# Editing a nanobody against a PIG-L family deacetylase

The target, a PIG-L family deacetylase from Acidobacteriota: MASIPNMETRILTVFAHPDDAEALAGGTLVTMVSKGAKVYLCIVTDGDKGTHDDSDPKERVIARRREEQTRAAAMLGAEVIWLGYEDGMVQPTLELRKDLVRVIRQVRPHIVLTHDPTVWFRHGAYINHPDHRAVGQAAVEALYPAVKKAGIFPELAAAGFAPHVPEELWLAGTDEPNRFFDIAPVFEQKMALLACHASQFPLEKAQVVFCRLAEEAGRPQGLEAAESFRVIRLGPRTVDLLAAQFSSPGEPEE

The starting nanobody: QVQLQESGGGLVQAGGSLRLSCAASGSNFNDYFFDWDRQAPGKQRELVATISKEGRAKYADSVKGRFTISRDNAKNTVYLQMNSLKPEDTAVYYCNAIRLIGNYDYIDYWGQGTQVTVSS

Folding the sequences together gives this model.
């Protein structure tokens, strides 16, 4: 009995800062939602260093960034989960790992999207943000072996957060993408998500920059605009909706 | 830091051609995307053309087929070849250098602009 009414593909993003999910995966998330997926946005920090005005009080920056994220989440029908870590200061601690185990068990996602923690440098031009690496590392460590073993962080299982194994891990911001999603049909919707984060992206220049990034991501597959990920299979696939809807010529063999 | 100096503007009759140059001084020219933007009197600045680090160009619909953006990495210079000019192309043309400083963070620099006037 595999068919259950009202069951939907659950997608959990785990990213460091407000706007990361929209920037790295906004077109893919819009597409997944249009096909019936439910999105949960776990955001590790409040983005409290994301201001151009050093006199801006921390609490005002946090409130503004949360309001912006809430508007973007509403467009996706997504739930937002805040962990409250300090922007710029994240380390891949046991505390963060435990928080992520709890969130993954609570949400019971089929797919977890996070930062690729193996990327220190991009195109020889810039250093990958340390929060991205720390969050990605903690998320990967939460996924294996912790989230599937009740004896790791046993207080979580005792509190009712039962073990879970997602089907796939998707790494964004990767140098080794193996799955490409055509986002040309939804590029305007991606830009609308990014426009919610007005304090972070001057709209006119953001359109040029993100258009350029999407074109570059699509070039290896001949797509006009893409988002790409390194996908790692964690268990048997029971949700095939997204793979059947997109061209994935670089998908790895299992 | 990079400094940009545009040149090649001037007065031209409709149907004529101009070639704008944007000379970049400073380091790391190859790390930049470049745009040409223009601003006509009383109007908002608008993108005309953009060229990636790898030389892939895109154009505003209003100039497709008439304008060509290119870059010469050996000379640290970006060009805009403007053919079949129309009076509505009259504007100050600005060069903009953009460098990614994070996954989607950027810094940019602007030139002071060069005037293009197309007489009917």
């Amino acid at each position: 009995m595999a068919s259950i009414p009202n069951m939907e593909t659950r997608i959990l993003t785990v990213f460091a800062h407000p706007d990361d999910a929209e920037a790295l995966a906004g077109g893919t998330l819009v597409t997944m939602v249009s096909k019936g997926a439910k999105v949960y946005l776990c955001i590790v920090t409040d983005g409290d260093k994301g201001t151009h005005d050093d006199s801006d009080p921390k609490e005002r920056v946090i409130a503004r960034r949360r309001e912006e994220q809430t508007r973007a989440a509403a467009m996706l029908g997504a739930e937002v989960i805040w962990l409250g870590y300090e922007d710029g200061m994240v380390q891949p601690t046991l505390e963060l790992r435990k928080d992520l185990v709890r969130v993954i068990r609570q949400v019971r996602p089929h797919i977890v999207l996070t930062h690729d923690p193996t990327v220190w440098f991009r195109h020889g031009a810039y250093i990958n943000h340390p929060d991205h690496r720390a969050v990605g590392q903690a998320a990967v460590e939460a996924l294996y072996p912790a989230v599937k073993k009740a004896g790791i962080f046993p207080e979580l299982a005792a509190a009712g957060f039962a073990p879970h194994v997602p089907e796939e891990l998707w790494l964004a911001g990767t140098d080794e993408p193996n799955r490409f999603f055509d986002i040309a049909p939804v590029f305007e919707q991606k830009m609308a998500l990014l426009a919610c984060h007005a304090s972070q992206f001057p709209l006119e220049k953001a359109q040029v920059v993100f258009c350029r990034l999407a074109e570059e991501a699509g070039r290896p597959q001949g797509l006009e605009a893409a988002e790409s990920f390194r996908v790692i299979r964690l268990g048997p696939r029971t949700v095939d909706l997204l793979a059947a809807q997109f061209s994935s010529p670089g998908e790895p063999e299992e | 830091q990079v400094q940009l100096q545009e040149s090649g503007g001037g007065l031209v009759q409709a149907g004529g051609s101009l070639r704008l140059s944007c000379a970049a001084s400073g380091s790391n020219f190859n790390d930049y995307f470049f745009d040409w933007d223009r601003q006509a009197p009383g109007k908002q600045r608008e993108l005309v053309a953009t060229i990636s680090k790898e030389g892939r160009a895109k154009y505003a619909d209003s100039v497709k087929g008439r304008f060509t953006i290119s870059r010469d990495n050996a000379k640290n210079t970006v060009y805009l070849q403007m053919n079949s000019l129309k009076p509505e192309d009259t504007a100050v043309y600005y060069c903009n250098a953009i460098r990614l400083i994070g996954n989607y963070d950027y810094i940019d620099y602007w030139g002071q602009g060069t005037q293009v006037t197309v007489s009917s």

The site combines a charged helical stretch of the target, E204 to R219, with D20, A23, L24, F201 and the region from R122 to H132. Numbering is sequential along each chain, without an antibody numbering scheme. All structures and binding effects here are computed, and none is an experimental measurement. Each variant is compared with the parent sequence, meaning the best design so far.

## K53R/Y104F

What happens with K53R in CDR2 and Y104F in CDR3?

Prediction: The modelled interface improves greatly, and this variant becomes the parent sequence. K53 only grazed target H123, whereas R53 forms a salt bridge with target E216. F104 gives up tyrosine's hydrogen bond to target D20 but keeps its hydrophobic neighbours and adds target L213. The pose also shifts, moving binder D35 from target K205 to R212, so neither edit can be credited alone.

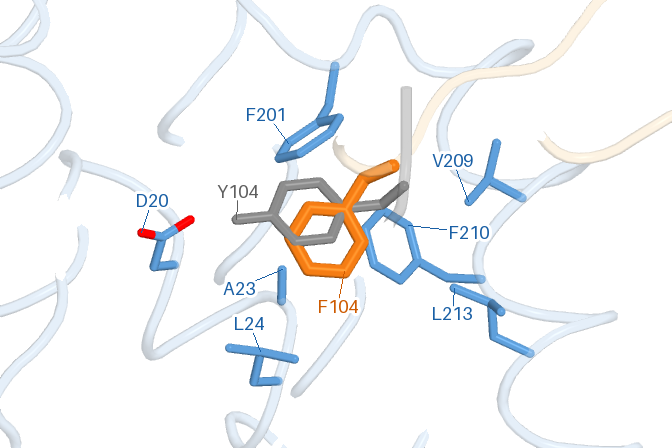
Y104F near target D20, L24, F201 and F210, with the old side chain gray, the new one orange and target residues blue. Only one of the repeated predictions is pictured each time, with dashes for its possible hydrogen bonds; the discussion ignores those that don't recur across predictions.

## N96R

How does N96R, at the base of CDR3, fare?

Prediction: The modelled interface improves, and the edit is kept. N96 had no steady partner in the parent sequence. The longer, positive arginine reaches target E204, and that salt bridge probably explains the gain. Binder E54 also pairs with target R219.

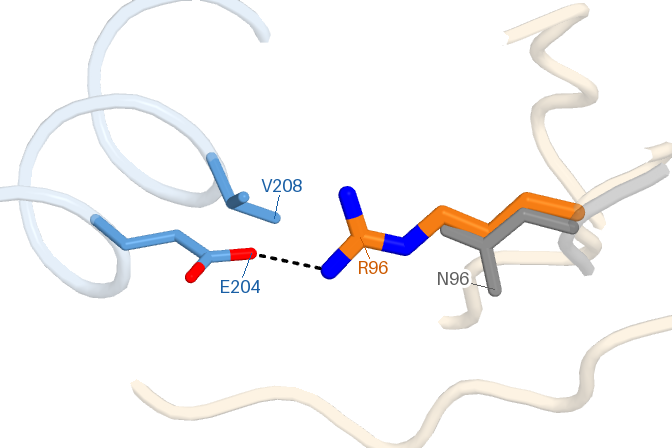
N96R beside target E204 and V208.

## D35P

What does D35P do at the end of CDR1?

Prediction: The modelled interface deteriorates, so D35 stays. Its salt bridge with target R212 disappears, and proline finds no lasting contact. Proline may also disturb the local strand, having no backbone hydrogen to donate.

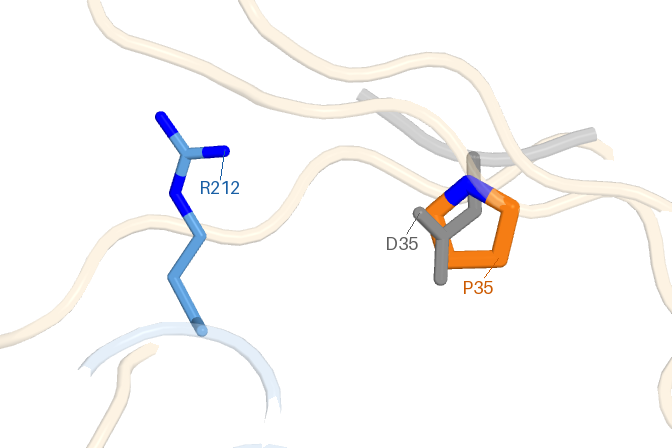
D35P beside target R212.

## G102L/Y106T

And the CDR3 pair G102L/Y106T?

Prediction: A large deterioration of the modelled interface rules this variant out. G102 lay lightly against target H123 and Y126, while Y106 covered target K205, V208 and V209. No reliable binding arrangement emerges, so new contacts cannot be read. Crowding by leucine or loss of the ring could be responsible.

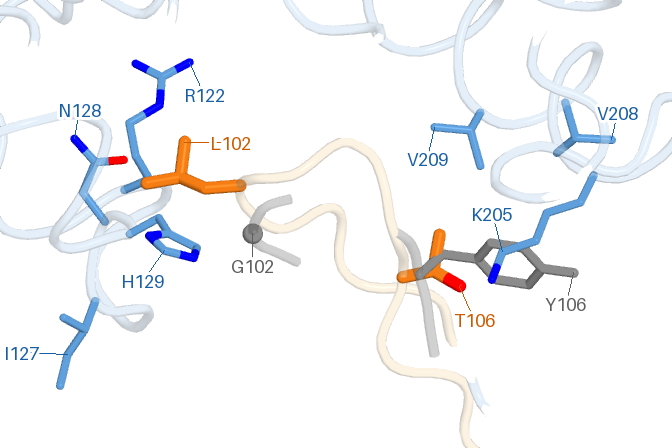
G102L/Y106T with target R122, I127, N128, K205, V208 and V209.

## R53K

What follows from R53K in CDR2?

Prediction: The modelled interface is essentially unchanged, and R53 is retained. In this pose lysine makes the same salt bridge with target E216, suggesting that either positive side chain serves.

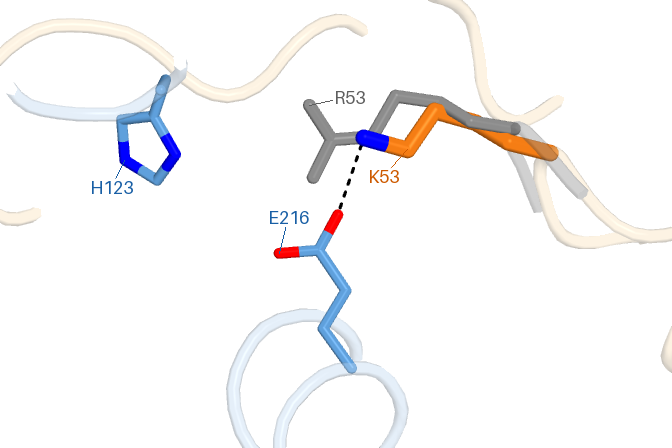
R53K near target H123 and E216.

## S52D/R96N

How does the binder respond to S52D in CDR2 with R96N in CDR3?

Prediction: The modelled interface deteriorates sharply, and both edits are dropped. N96 trades the salt bridge with target E204 for a hydrogen bond to target K205. Position 52 stays marginal, brushing target R212 instead of E215. The pose shifts, and binder R56 loses target E215. Losing R96 probably contributes, though D52 may share the cost.

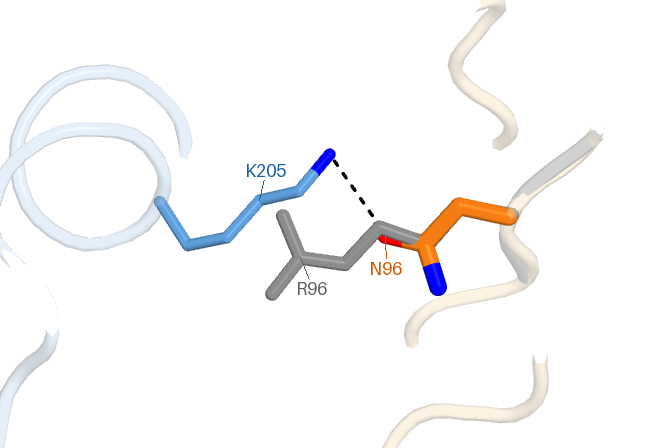
R96N near target K205, with the old binder laid onto the new pose.

## E54D/F104Y

What comes of E54D in CDR2 together with F104Y in CDR3?

Prediction: This pair improves the modelled interface and gives the new parent sequence. Y104 regains the hydrogen bond to target D20 while still nestling against target A23, L24, F201 and F210. Nearby, binder G102 gains a hydrogen bond to target H123, and N103 to target N128 and H129. D54 keeps the salt bridge with target R219, its like-charged neighbour changing from target E216 to E215. The richer CDR3 network plausibly helps, but neither edit is isolated.

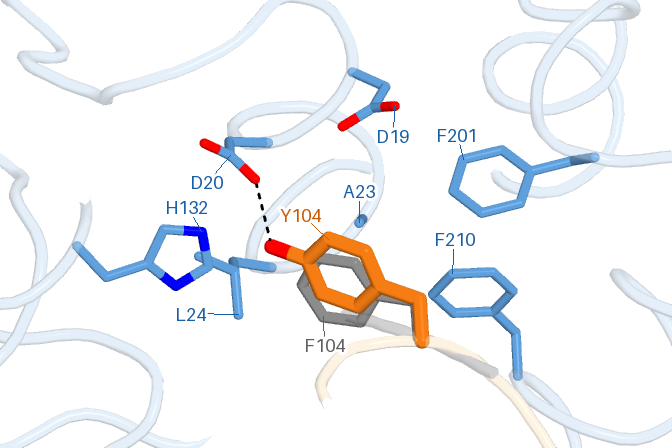
F104Y among target D20, A23, L24, F201 and F210.

## F33L/N103F

Where does F33L in CDR1 with N103F in CDR3 lead?

Prediction: The result is a steep deterioration of the modelled interface, and the parent sequence stands. L33 keeps target R212 but no longer reaches E216. F103 touches target L24, R122, H132 and G173, yet cannot make asparagine's hydrogen bonds to target N128, H132 and the H129 backbone. Either loss could matter.

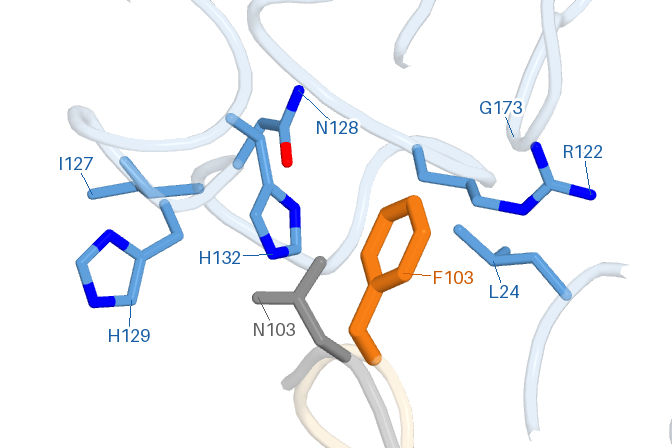
N103F among target L24, R122, N128, H129 and H132.

## L100T

What is the effect of L100T in CDR3?

Prediction: The modelled interface deteriorates, so leucine remains. L100 spanned target H123, R212 and L213, whereas threonine reaches only L213. The shorter, more polar side chain seems to underfill this space.

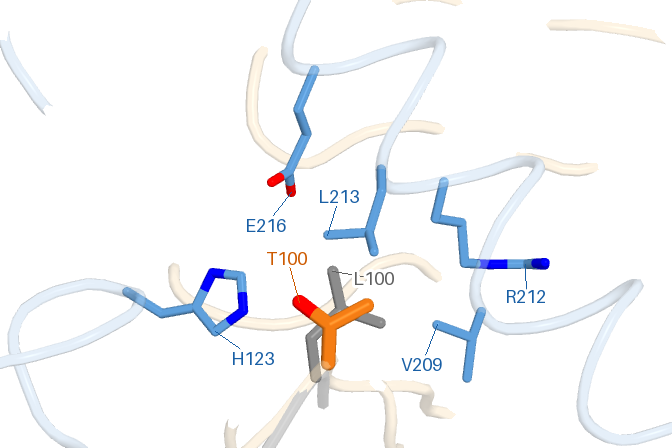
L100T near target H123, R212 and L213.

## R56G

What happens when CDR2 carries R56G?

Prediction: The modelled interface holds about level, and the edit is not adopted. Glycine loses the salt bridge with target E215 and the hydrogen bond to the target L223 backbone, keeping only a faint touch on target R219. Binder S52 gains a hydrogen bond to R219, which may partly compensate.

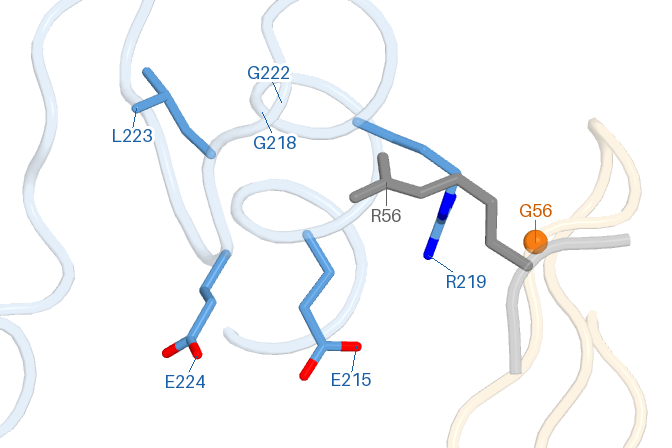
R56G near target E215, R219 and L223.

## D54E/R56S

How about the CDR2 pair D54E/R56S?

Prediction: Little changes in the modelled interface, and the parent sequence is retained. E54 rests against target R219 without aspartate's salt bridge, and S56 holds none of arginine's contacts. These interactions apparently contribute little overall.

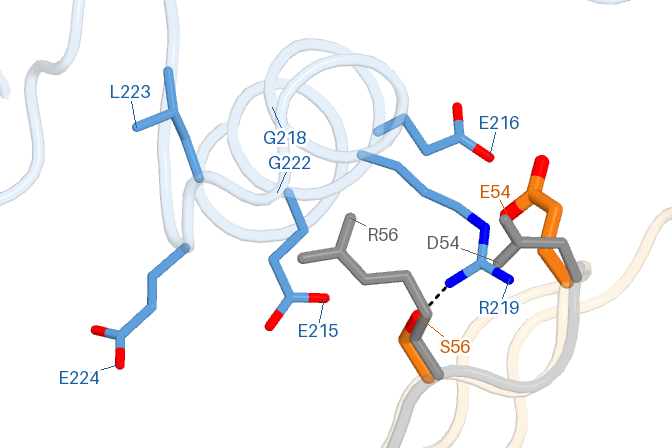
D54E/R56S near target E215, E216, R219 and L223.

## L100D

What does L100D bring to CDR3?

Prediction: The modelled interface deteriorates heavily, and the edit is discarded. Aspartate loses leucine's contacts with target H123, R212 and L213 and places a negative charge near target E216. Added repulsion may explain why it costs more than threonine.

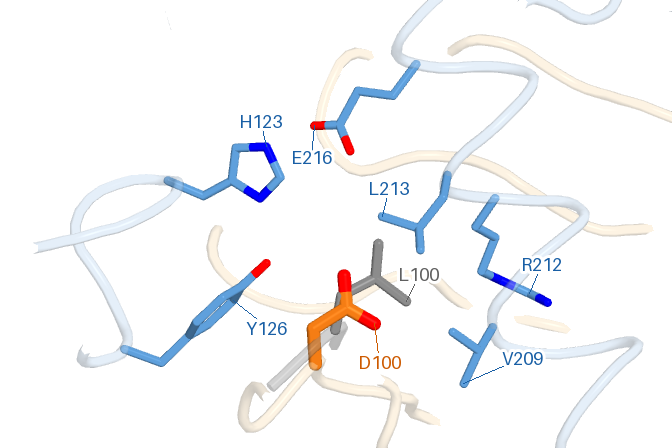
L100D near target H123, R212, L213 and E216.

## D54E/N103H

How do D54E in CDR2 and N103H in CDR3 fare together?

Prediction: They make the modelled interface deteriorate and are left behind. H103 still touches target H132 but loses asparagine's hydrogen bonds. E54 keeps the salt bridge with target R219 while approaching both target E215 and E216. Since D54E was tolerated alongside R56S, histidine is the likelier cause.

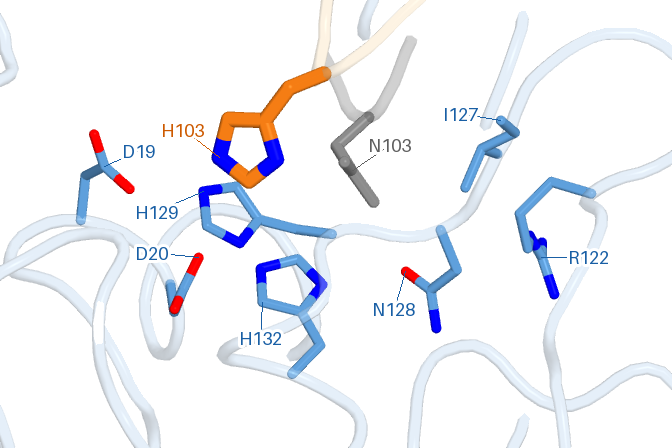
N103H near target N128, H129 and H132.

## D54F

What results from D54F in CDR2?

Prediction: The modelled interface stays much the same, and D54 is kept. Phenylalanine lies against target R219, giving up the salt bridge but also removing a like charge near target E215. These effects may cancel.

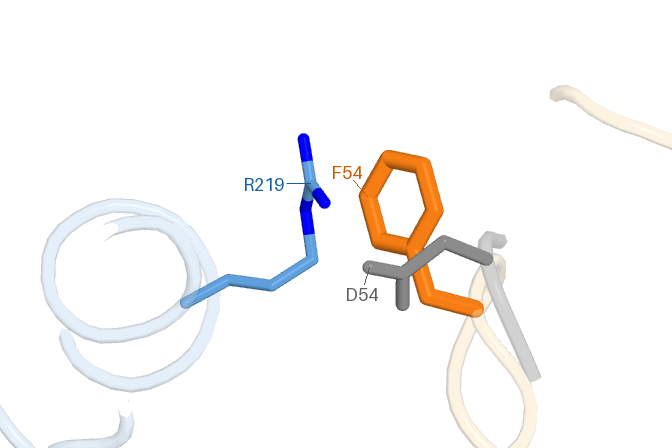
D54F beside target R219.

## G102E/Y106F

What do G102E and Y106F do in CDR3?

Prediction: The modelled interface deteriorates, leaving the parent sequence in place. F106 preserves tyrosine's contacts with target K205, V208 and V209. E102 touches target Y126 but loses glycine's backbone hydrogen bond to target H123, and binder N103 lets go of target N128. This points toward position 102, without isolating it.

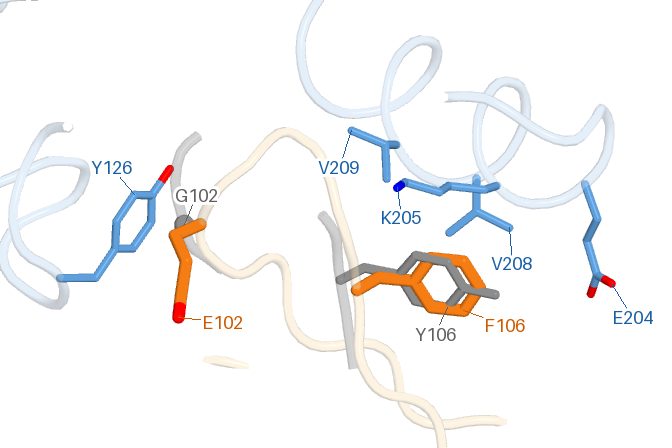
G102E/Y106F with target Y126, K205, V208 and V209.

## R99N/Y104L

How does CDR3 respond to R99N/Y104L?

Prediction: The modelled interface deteriorates severely, and neither edit is kept. N99 loses arginine's hydrogen bond to target Y126. L104 retains target F201 and F210 but loses A23, L24 and the hydrogen bond to D20. Leucine probably underfills the pocket, although both edits may contribute.

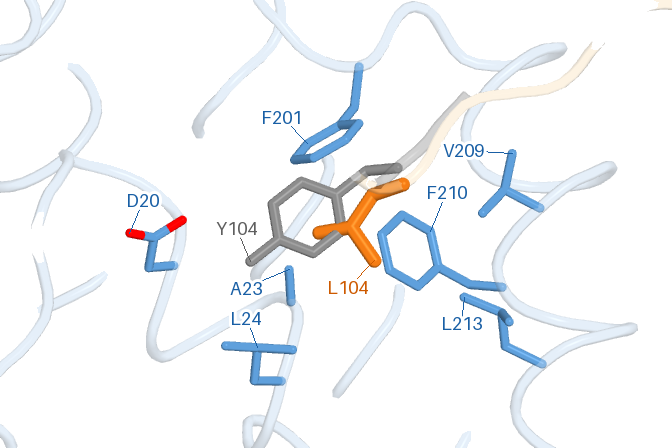
Y104L among target D20, A23, L24, F201 and F210.

## What does this target want from a binder?

The best design carries K53R/E54D/N96R, with Y104 restored. Its modelled interface is confidently predicted and greatly improved over the start.

Its sequence: QVQLQESGGGLVQAGGSLRLSCAASGSNFNDYFFDWDRQAPGKQRELVATISRDGRAKYADSVKGRFTISRDNAKNTVYLQMNSLKPEDTAVYYCRAIRLIGNYDYIDYWGQGTQVTVSS

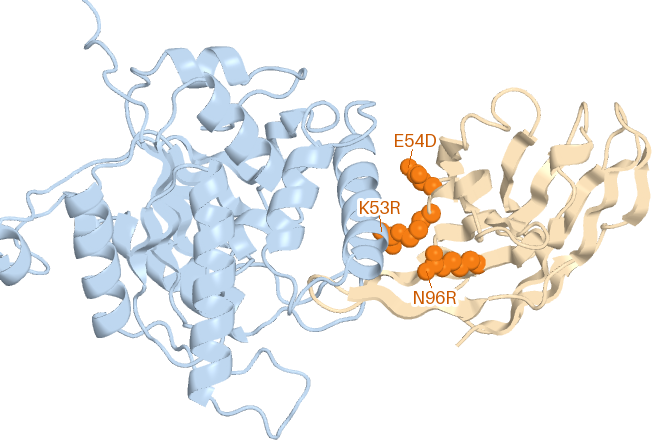
The final complex, with the target pale blue, the binder pale orange and side chains that differ from the start as orange spheres.

The predictions favor a CDR3 that combines hydrophobic fit with precise hydrogen bonds. Binder L100 fills the space by target L213, and an aromatic ring at 104 occupies the pocket around target L24 and F210, with tyrosine also reaching D20. G102 and N103 appear to suit the target's H123 to H132 region, while R99 near target Y126 and a ring at 106 are supported only by paired edits.

The predictions also favor complementary charges along the helix: binder R96 for target E204, D35 for target R212, and arginine or lysine at 53 for target E216. Binder positions 54 and 56 tolerate change despite their salt bridges. The models argue against proline at 35, short polar or acidic residues at 100 and, less certainly, larger side chains at 102 or 103 and leucine at 104.